# Side-chain swaps in an antibody against a DUF2188 domain-containing protein

Our target is a DUF2188 domain-containing protein from Enterobacteriaceae: MDNYHITKDGDKWKLQKEGNERPSKTATTKNEIVEEMREFMKDKTGSVKIHKEDGRIQEERTYQRKDDPKKSKG

We start from this antibody Fv, with its heavy chain (HC) and light chain (LC) each numbered sequentially: VH: DVQLQESGPGLVKPSQSLSLTCSVTGYSITSSKEWSWIRQFPGNKLEWMGYIFGSGRTRFNPSLKSRFSITRDTSKNQFFLKLNSVTTEDTATYYCTRDSYDDDDEDFWGQGTSVTVSS VL: DIQLTQTTSSLSASLGDRVTISCRASQDIRKYLNWYQQKPDGTVKLLIYYASNLASGVPSRFTASGSGRDYSLAISNLEQEDIATYFCQQSYDRPYTFGGGTKLEIK

Structure prediction before any mutation:
């Protein structure tokens, strides 16, 4: 189970997995990063804590993986 | 092993359209990754052209606007570049790439394919 | 668009040397800066992501640092296989952009 956060980073918003050094996605607006998060999380099992601009947690969403992204060679 | 391989014509006449294919093995192009086209001009300048994301959403470099599109065939695990109304300024080596934003995975680049736009 | 400037377009060094390659952004890019190696045959490999993190399979003699607008890549104990052109690339804002490259030659 993977835990992600959506936070503001400068004049951008980022989606980042807990423990990672690099953000998974960035976007200019909060609405945009939320839409990108939905697309990003469709093949993952985990949670996303969505923060306000002031850093407080606004909400949390949970996801269940539907497909394996790795393609079989056979 | 994830591999990307570019293919297409090496010579295109001005005003025609350039079409290239990126064939991907070892990973599904519907995954949550950015599947990109990057070109390198004579003189080494690199330009990010755009990507198609696993969902099918695209983002393009504004400098290419209406001339450029990316499509895909998920059944063949391929994505495509189309660049309309080419000029000699579009002469470049074209690379397809997969960038990873999950768990610090590495990027993957194709070997590149050289395209010359000439009469 | 965010411009990245690599003021040194080429440099020569000896085997075993340490070299440093600089990259300056036209604005604060908050460590969204990658380093790529392009070998003479055209193959491209990610070396460093997010300013200072070593990509998988890259030798530890490659190091990098930076923040704000100023970033650098260092290569210690130069080897023949390090003959390449090195590019910085920012992923802070679209369109993503690259530096002009620094060609490393071994004399």
């Amino acid at each position: 189970m993977d835990n992600y956060h959506i936070t503001k980073d400068g004049d951008k918003w980022k989606l980042q997995k807990e423990g990672n050094e690099r953000p998974s996605k960035t976007a200019t607006t909060k609405n945009e990063i939320v839409e990108e998060m939905r697309e990003f999380m469709k093949d993952k099992t985990g949670s996303v804590k969505i923060h306000k601009e002031d850093g407080r947690i606004q909400e949390e969403r949970t996801y269940q993986r539907k497909d394996d992204p790795k393609k079989s060679k056979g | 092993d994830v591999q990307l391989q570019e293919s297409g014509p090496g010579l295109v006449k001005p005003s025609q359209s350039l079409s290239l294919t990126c064939s991907v093995t070892g990973y599904s192009i519907t995954s949550s990754k950015e599947w990109s086209w990057i070109r390198q001009f004579p003189g080494n300048k690199l330009e990010w052209m755009g990507y198609i994301f696993g969902s099918g959403r695209t983002r393009f470099n504004p400098s290419l606007k209406s001339r450029f599109s990316i499509t895909r065939d998920t059944s063949k695990n391929q994505f495509f570049l189309k660049l309309n109304s080419v000029t000699t300024e579009d002469t470049a080596t074209y690379y397809c790439t997969r960038d990873s934003y999950d768990d610090d995975d590495e990027d993957f680049w194709g070997q590149g394919t050289s395209v010359t736009v000439s009469s | 668009d965010i411009q990245l400037t690599q003021t040194t377009s080429s440099l020569s060094a000896s085997l075993g040397d340490r070299v440093t390659i600089s990259c300056r952004a036209s604005q604060d890019i908050r460590k969204y800066l990658n380093w790529y190696q392009q070998k003479p045959d055209g193959t491209v490999k990610l070396l460093i992501y997010y300013a200072s993190n070593l990509a998988s399979g890259v030798p530890s003699r490659f190091t990098a640092s930076g923040s704000g607008r100023d970033y650098s890549l260092a290569i210690s104990n130069l080897e023949q296989e390090d003959i390449a052109t090195y590019f910085c690339q920012q992923s802070y804002d679209r369109p993503y952009t690259f530096g002009g490259g620094t060609k490393l030659e071994i004399k």

Every structure and effect you will meet is computed, with the effects drawn from comparing predicted interfaces, and nothing is measured.

## HC serine 100 to alanine

According to the structural model, swapping HC serine 100 to alanine leaves binding essentially unaffected. This CDR-H3 residue hydrogen-bonds to the target's Arg22 through its backbone, which alanine does equally well. The hydroxyl seems dispensable, and we keep the starting design as our parent sequence.

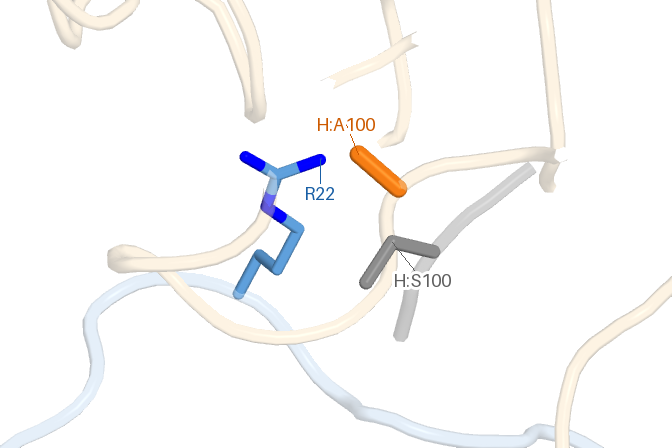
HC serine 100 to alanine beside target Arg22, with the old side chain gray, the new one orange and the target's residues blue. The close-ups each come from a single predicted structure, whose polar contacts are dashed; the text goes by what most predictions agree on, which may be fewer bonds.

## HC glycine 26 to leucine

With HC glycine 26 to leucine, the variant is predicted to rank alongside the parent sequence. The glycine, in CDR-H1, has no lasting contact with the target, and leucine only grazes target Lys70. There seems to be room here but little to grip, so glycine stays.

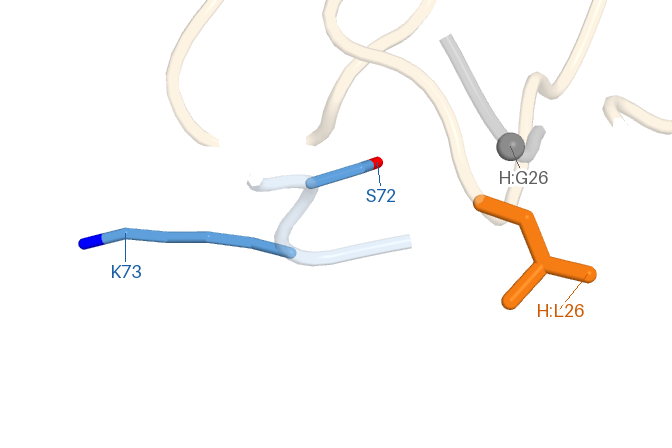
HC glycine 26 to leucine, with target Ser72 and Lys73.

## HC aspartate 102 to glutamate and LC serine 91 to glutamate

Once we swap HC aspartate 102 to glutamate and LC serine 91 to glutamate, the predicted interaction is preserved. In CDR-H3, Asp102 rests against target Phe40, whereas the longer glutamate hydrogen-bonds to target Tyr4. In CDR-L3, a previously idle position 91 now forms a salt bridge with target Arg22.

HC Asp103 also gains a hydrogen bond to that arginine's backbone, but HC Tyr27 lets go of target Pro69 and Lys70. Gains and losses may cancel, and neither swap is kept.

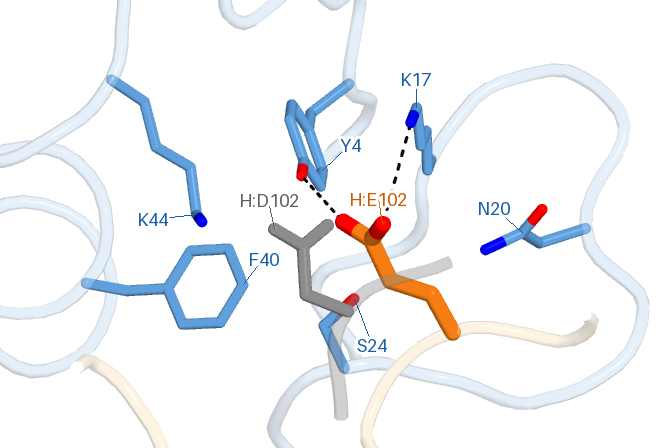
HC aspartate 102 to glutamate, with target Tyr4, Lys17, Asn20, Ser24, Phe40 and Lys44.

## HC serine 100 to threonine and HC tyrosine 101 to phenylalanine

The model predicts much the same binding after HC serine 100 to threonine and HC tyrosine 101 to phenylalanine. Threonine retains the backbone hydrogen bond to target Arg22. Next door, the tyrosine only brushes target Pro23 and Ser24, while phenylalanine settles against Ser24. Both swaps are conservative, and we carry neither forward.

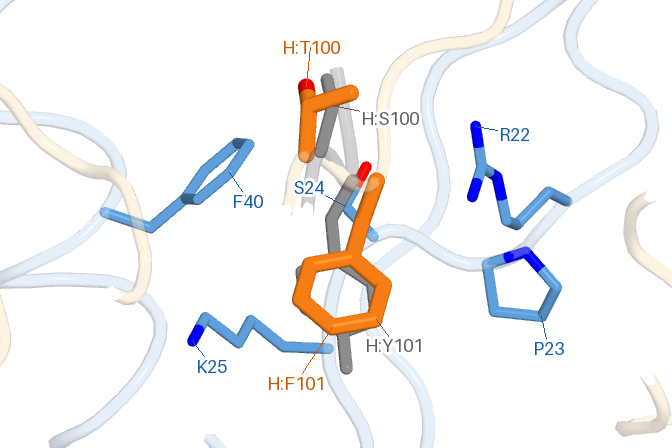
HC serine 100 to threonine and tyrosine 101 to phenylalanine, with target Arg22, Pro23, Ser24, Lys25 and Phe40.

## LC asparagine 34 to arginine

With LC asparagine 34 to arginine, the variant is predicted to bind less well than the parent sequence. The asparagine, in CDR-L1, makes no regular target contact, while arginine brings a positive charge close to the target's own Arg22. HC Tyr101 picks up packing against target Lys25 and Phe40, but in this setting repulsion plausibly outweighs it. We set the swap aside.

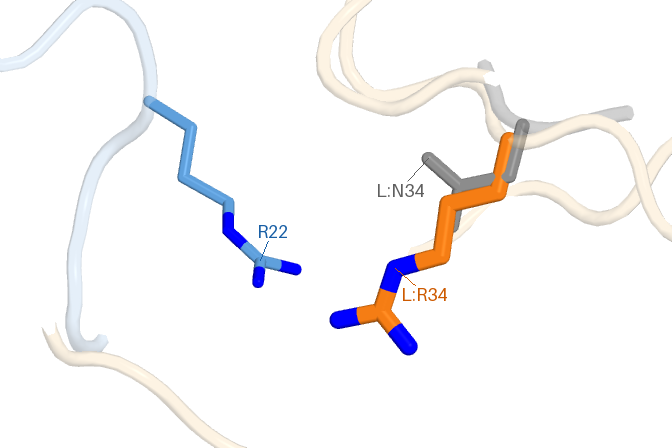
LC asparagine 34 to arginine, with target Arg22.

## HC aspartate 102 to leucine

Once HC aspartate 102 to leucine is made, the predicted interaction is severely undermined. Since the aspartate lies against target Phe40, you might expect a hydrophobic residue to suit, yet the model can no longer place the antibody reliably.

That leaves no new contacts to read. Glutamate was tolerated in its paired swap, so I infer that this site favors an acidic, or at least polar, side chain. Aspartate stays.

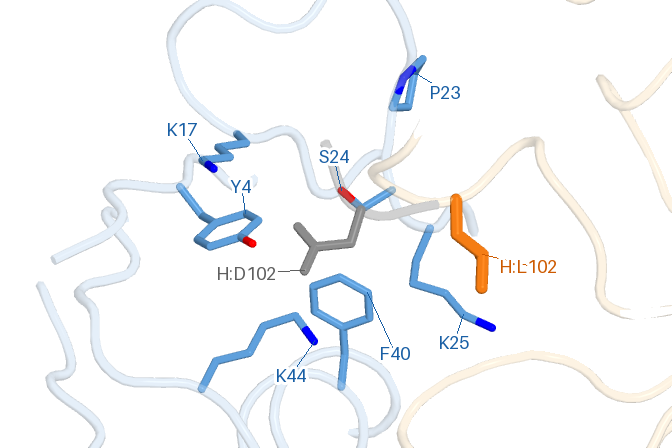
HC aspartate 102 to leucine, laid onto the parent's pose, with target Tyr4, Lys17, Pro23, Ser24, Lys25, Phe40 and Lys44.

## LC tyrosine 92 to histidine

According to the model, LC tyrosine 92 to histidine decreases binding. This CDR-L3 tyrosine hydrogen-bonds to target Asp11 and lies against target Lys12. Histidine still leans on Lys12 and bonds to it through the backbone, but the Asp11 bond is gone, and LC Arg30 slips off target Gly10. The shorter ring probably cannot reach as far into this target loop, so we keep tyrosine.

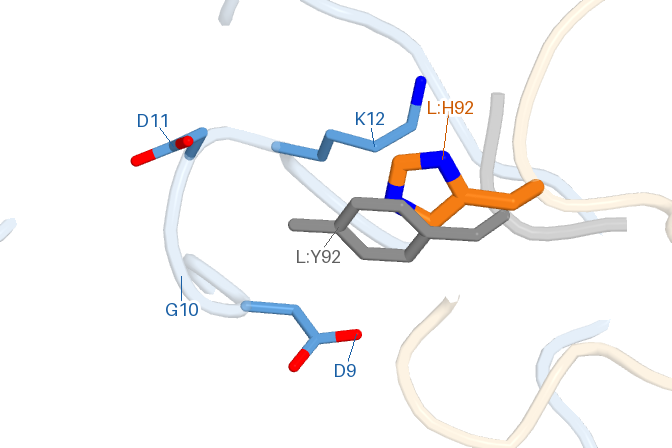
LC tyrosine 92 to histidine, with target Asp9, Gly10, Asp11 and Lys12.

## LC arginine 30 to glycine and LC asparagine 53 to glutamine

With LC arginine 30 to glycine and LC asparagine 53 to glutamine, the variant is expected to rank below the parent sequence as a binder. The CDR-L1 arginine covers target Asp9 and Gly10 and forms a salt bridge with Asp9, all of which glycine gives up. In CDR-L2, position 53 trades packing against target Glu21 for a hydrogen bond to it. I suspect the lost arginine, though we cannot separate the swaps, and both are dropped.

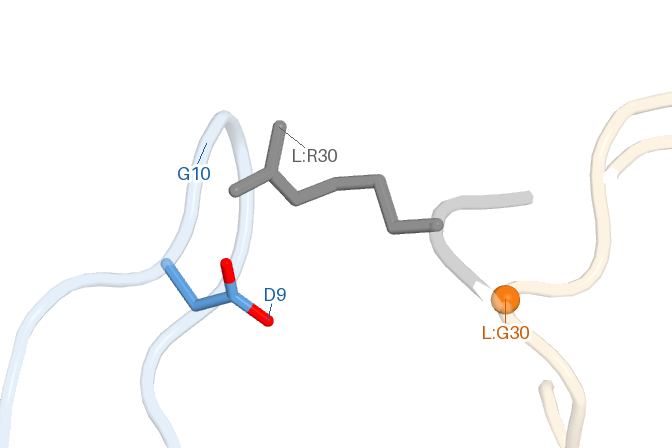
LC arginine 30 to glycine, with target Asp9 and Gly10.

## HC serine 28 to aspartate

After HC serine 28 to aspartate, the modelled interaction is about as strong as before. The CDR-H1 serine sits against target Pro69, with a hydrogen bond between their backbones. Aspartate loses that hold, and HC Tyr27 also leaves target Pro69 and Lys70. Shedding all this at no clear cost suggests that the target's C-terminal stretch contributes little. The parent sequence stands.

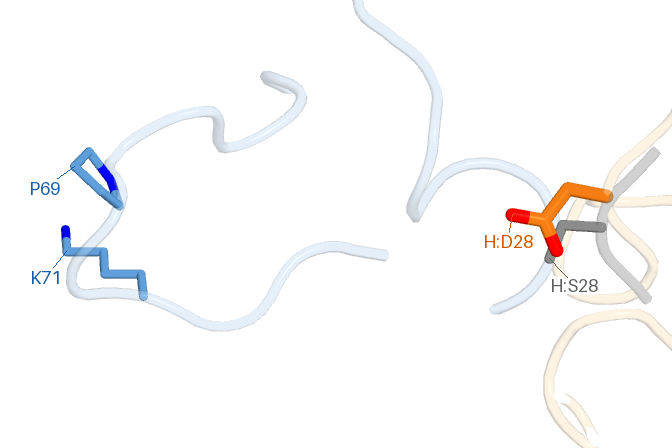
HC serine 28 to aspartate, with target Pro69 and Lys71.

## HC serine 32 to phenylalanine

The model predicts that HC serine 32 to phenylalanine sharply decreases binding. This CDR-H1 serine nestles against Phe40 at the end of a target helix, hydrogen-bonding to the backbone of Glu39 and Phe40, and to Asp43 just beyond. With phenylalanine, no trustworthy arrangement of the complex emerges. A large ring without a hydroxyl probably neither fits nor satisfies those partners, so serine stays.

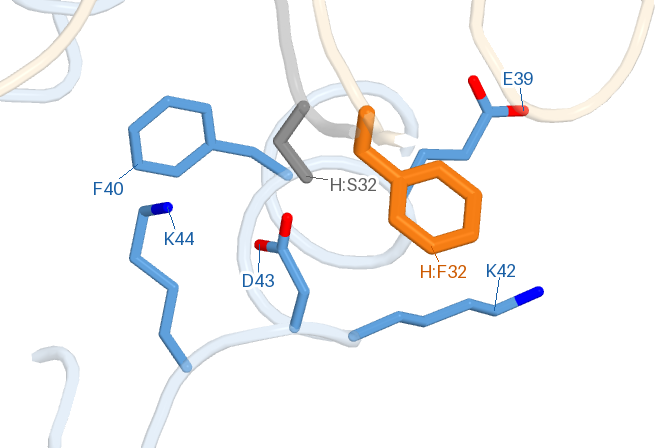
HC serine 32 to phenylalanine, with target Glu39, Phe40, Lys42, Asp43 and Lys44.

## HC tyrosine 101 to glutamine

With HC tyrosine 101 to glutamine, the variant is predicted to rank above the parent sequence as a binder. Where tyrosine skims target Pro23 and Ser24, glutamine lightly touches the target from Arg22 to Lys25, along with Phe40.

The clearer changes are elsewhere. HC Ser32 gains a hydrogen bond to target Lys44, HC Ser55 a backbone bond to target Glu39, and HC Asp102 a bond to target Ser24, although HC Phe53 leaves target Phe40. Perhaps a flexible polar chain lets its neighbors settle in a way that neither aromatic ring does. This becomes our parent sequence.

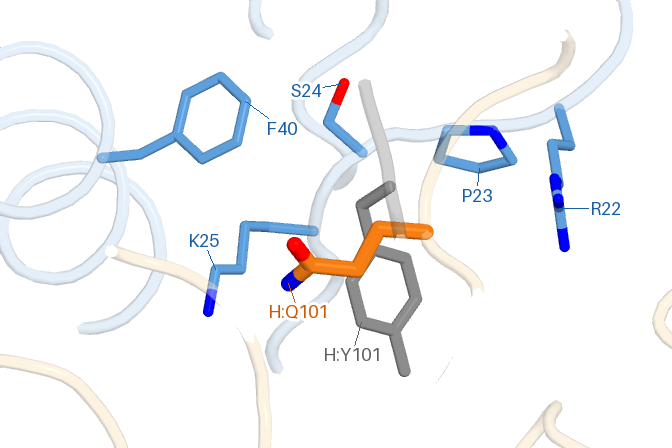
HC tyrosine 101 to glutamine, with target Arg22, Pro23, Ser24, Lys25 and Phe40.

## LC asparagine 34 to arginine, with HC Gln101 present

Once LC asparagine 34 to arginine is made in this parent, the predicted interaction is weakened. Again, a position with no regular contact acquires a positive charge near target Arg22. HC Arg57 gains a salt bridge with target Glu36, which apparently does not offset the repulsion in these surroundings. We do not keep the swap.

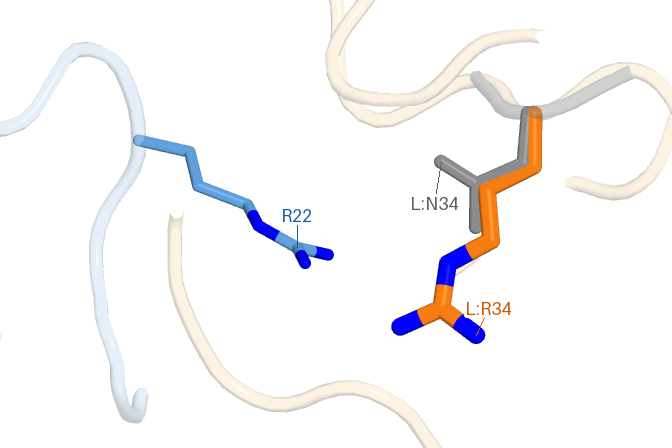
LC asparagine 34 to arginine near target Arg22, with the old binder laid onto the new pose.

## HC aspartate 102 to leucine, with HC Gln101 present

According to the model, HC aspartate 102 to leucine greatly decreases binding here too. The aspartate now hydrogen-bonds to target Ser24 and, through its backbone, to target Arg22. Leucine's side chain offers no such bonding, and again the complex cannot be placed with confidence. That supports a need for polarity, and aspartate remains.

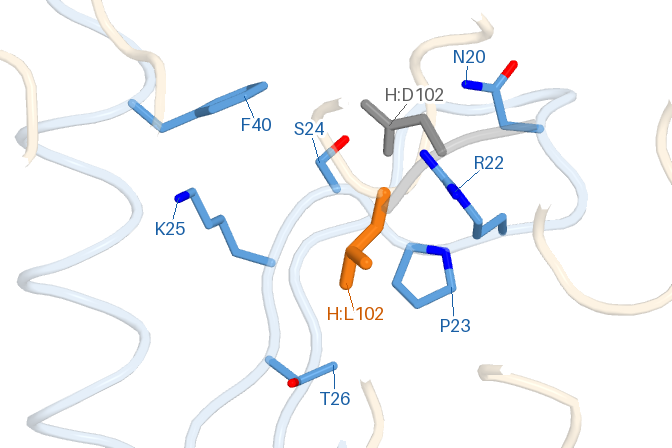
HC aspartate 102 to leucine, with target Asn20, Arg22, Pro23, Ser24, Lys25, Thr26 and Phe40.

## HC phenylalanine 53 to leucine

With HC phenylalanine 53 to leucine, the variant is expected to bind on a par with the parent sequence. The CDR-H2 ring lies across Glu36 and Glu39 of the target helix, and leucine keeps only the Glu39 contact. A smaller hydrophobic group seems sufficient, but with no gain we retain phenylalanine.

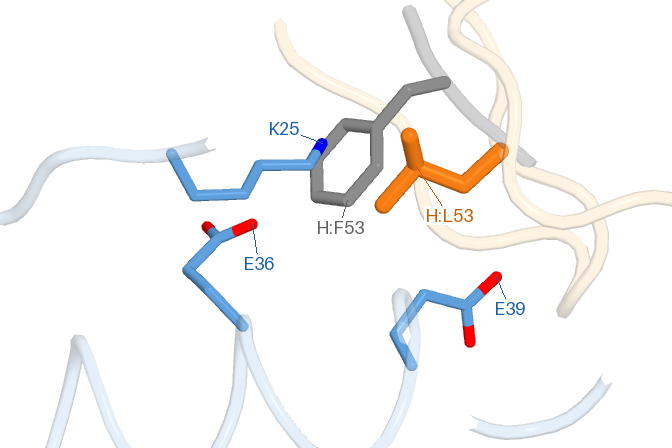
HC phenylalanine 53 to leucine, with target Lys25, Glu36 and Glu39.

## HC arginine 57 to lysine

Once we swap HC arginine 57 to lysine, the predicted interaction is preserved. This CDR-H2 arginine forms salt bridges with target Glu35 and Glu39, while lysine simply rests against Glu39. Elsewhere, HC Thr25 meets target Gly74. Keeping a positive charge near the acidic helix may matter more than the exact pairing. The parent sequence is unchanged.

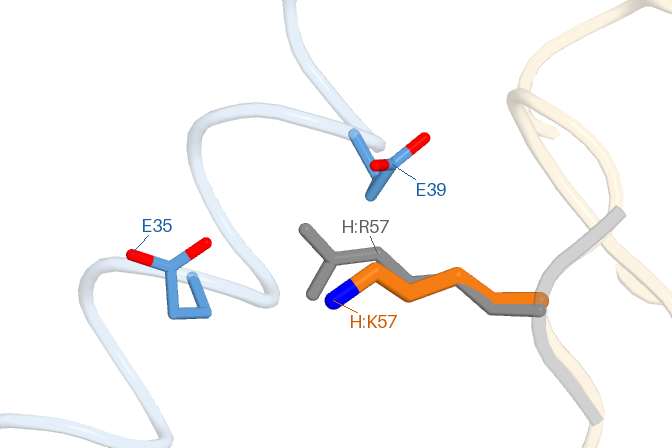
HC arginine 57 to lysine near target Glu35 and Glu39, with the old binder laid onto the new pose.

## LC tyrosine 50 to methionine

According to the model, LC tyrosine 50 to methionine increases binding. In CDR-L2, the tyrosine lies against target Glu21 and Arg22, and methionine shifts that contact to Arg22 and Pro23. LC Arg94 also gains a hydrogen bond to the backbone of target Thr26. A pliable nonpolar chain may fit the proline more closely than a rigid ring can. We carry methionine into the parent sequence.

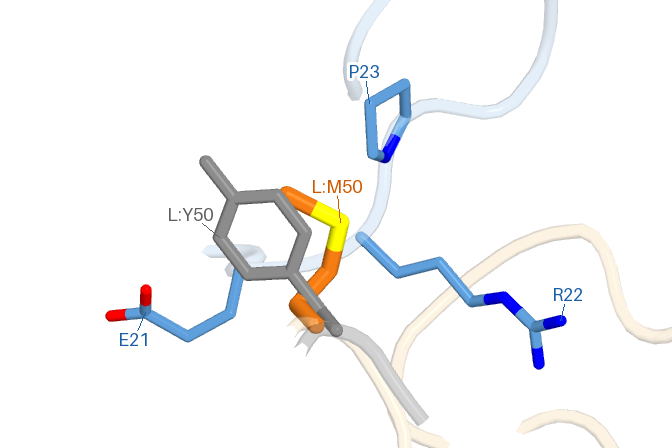
LC tyrosine 50 to methionine, with target Glu21, Arg22 and Pro23.

## HC serine 100 to alanine and LC asparagine 34 to arginine

With HC serine 100 to alanine and LC asparagine 34 to arginine, the variant is predicted to rank above the parent sequence as a binder. Position 100 gives up a hydrogen bond to target Arg22 and now only grazes it. Position 34 goes from a faint touch to placing a like charge beside that same arginine.

Those contacts do not explain a gain, so look along CDR-H3. HC Asp102 forms a salt bridge with target Lys17, HC Asp107 forms another with target Arg22, and HC Asp103 bonds through its backbone to target Asn20. The acidic loop may be rearranging in a way that accommodates the extra charge.

Earlier, the alanine alone was neutral and the arginine alone unfavorable, but neither was tested singly with LC Met50 present. We cannot credit either one, and both enter the parent sequence.

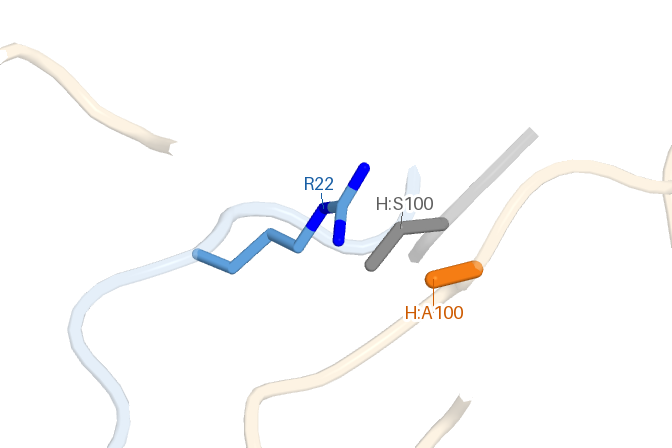
HC serine 100 to alanine, with target Arg22.

## HC glycine 26 to leucine and LC serine 91 to threonine

Once HC glycine 26 to leucine and LC serine 91 to threonine are made, the predicted interaction holds about level. Leucine, like glycine, finds no lasting partner, and threonine brushes target Thr26 just as serine does. The salt bridge from HC Asp107 to target Arg22 disappears, which suggests that it is not essential. Neither swap is kept.

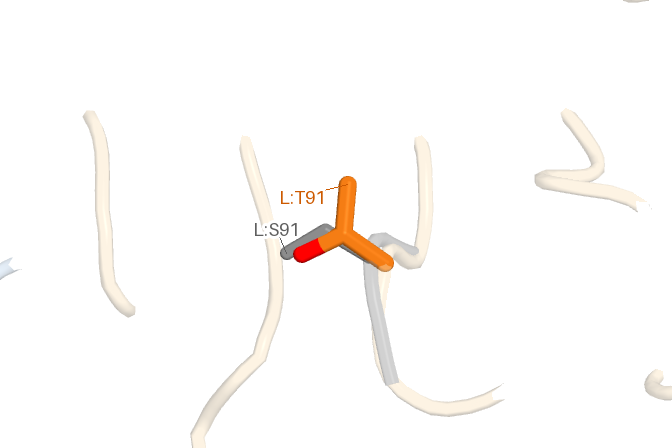
LC serine 91 to threonine, with no target residue close enough to be drawn.

## The resulting design

Our best design combines HC tyrosine 101 to glutamine, LC tyrosine 50 to methionine, HC serine 100 to alanine and LC asparagine 34 to arginine. It is predicted to bind far better than the start, with a confidently modelled interface.

Here is its sequence: VH: DVQLQESGPGLVKPSQSLSLTCSVTGYSITSSKEWSWIRQFPGNKLEWMGYIFGSGRTRFNPSLKSRFSITRDTSKNQFFLKLNSVTTEDTATYYCTRDAQDDDDEDFWGQGTSVTVSS VL: DIQLTQTTSSLSASLGDRVTISCRASQDIRKYLRWYQQKPDGTVKLLIYMASNLASGVPSRFTASGSGRDYSLAISNLEQEDIATYFCQQSYDRPYTFGGGTKLEIK

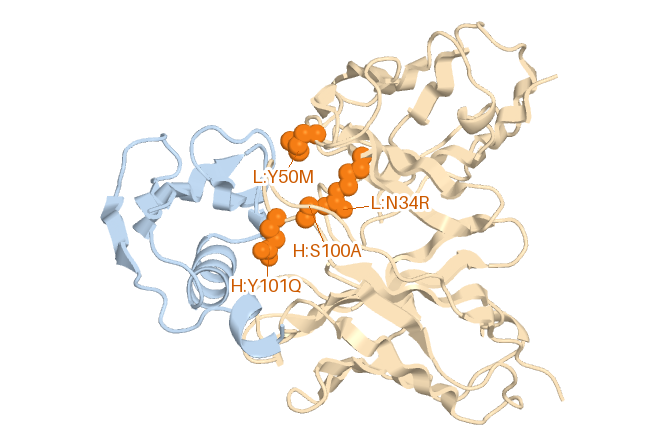
The whole complex, with the target pale blue, the binder pale orange and the side chains that differ from the start as orange spheres.

## What this target wants from a binder

Around the target's Lys17 to Ser24, the predictions favor a polar, acidic CDR-H3, with glutamine at HC 101 and an acid at HC 102, supported by HC Asp103. Beside it, they prefer methionine to tyrosine at LC 50, against target Pro23.

At the end of the target helix, they favor a small hydrogen-bonding residue, HC Ser32. The helix's acidic face is met by HC Arg57 and Arg59 and LC Arg94, with lysine tolerated at HC 57 and leucine at neighboring HC 53. For the target's Asp9 to Lys12, the predictions favor the reach of LC Tyr92 and probably the charge of LC Arg30. Swaps at HC 26 and 28 make little difference.

They argue most strongly against bulk at HC 32 and a hydrophobic side chain at HC 102. They also warn against placing a positive charge near target Arg22 in isolation: arginine at LC 34 is favored only in the design that also carries HC Ala100, HC Gln101 and LC Met50.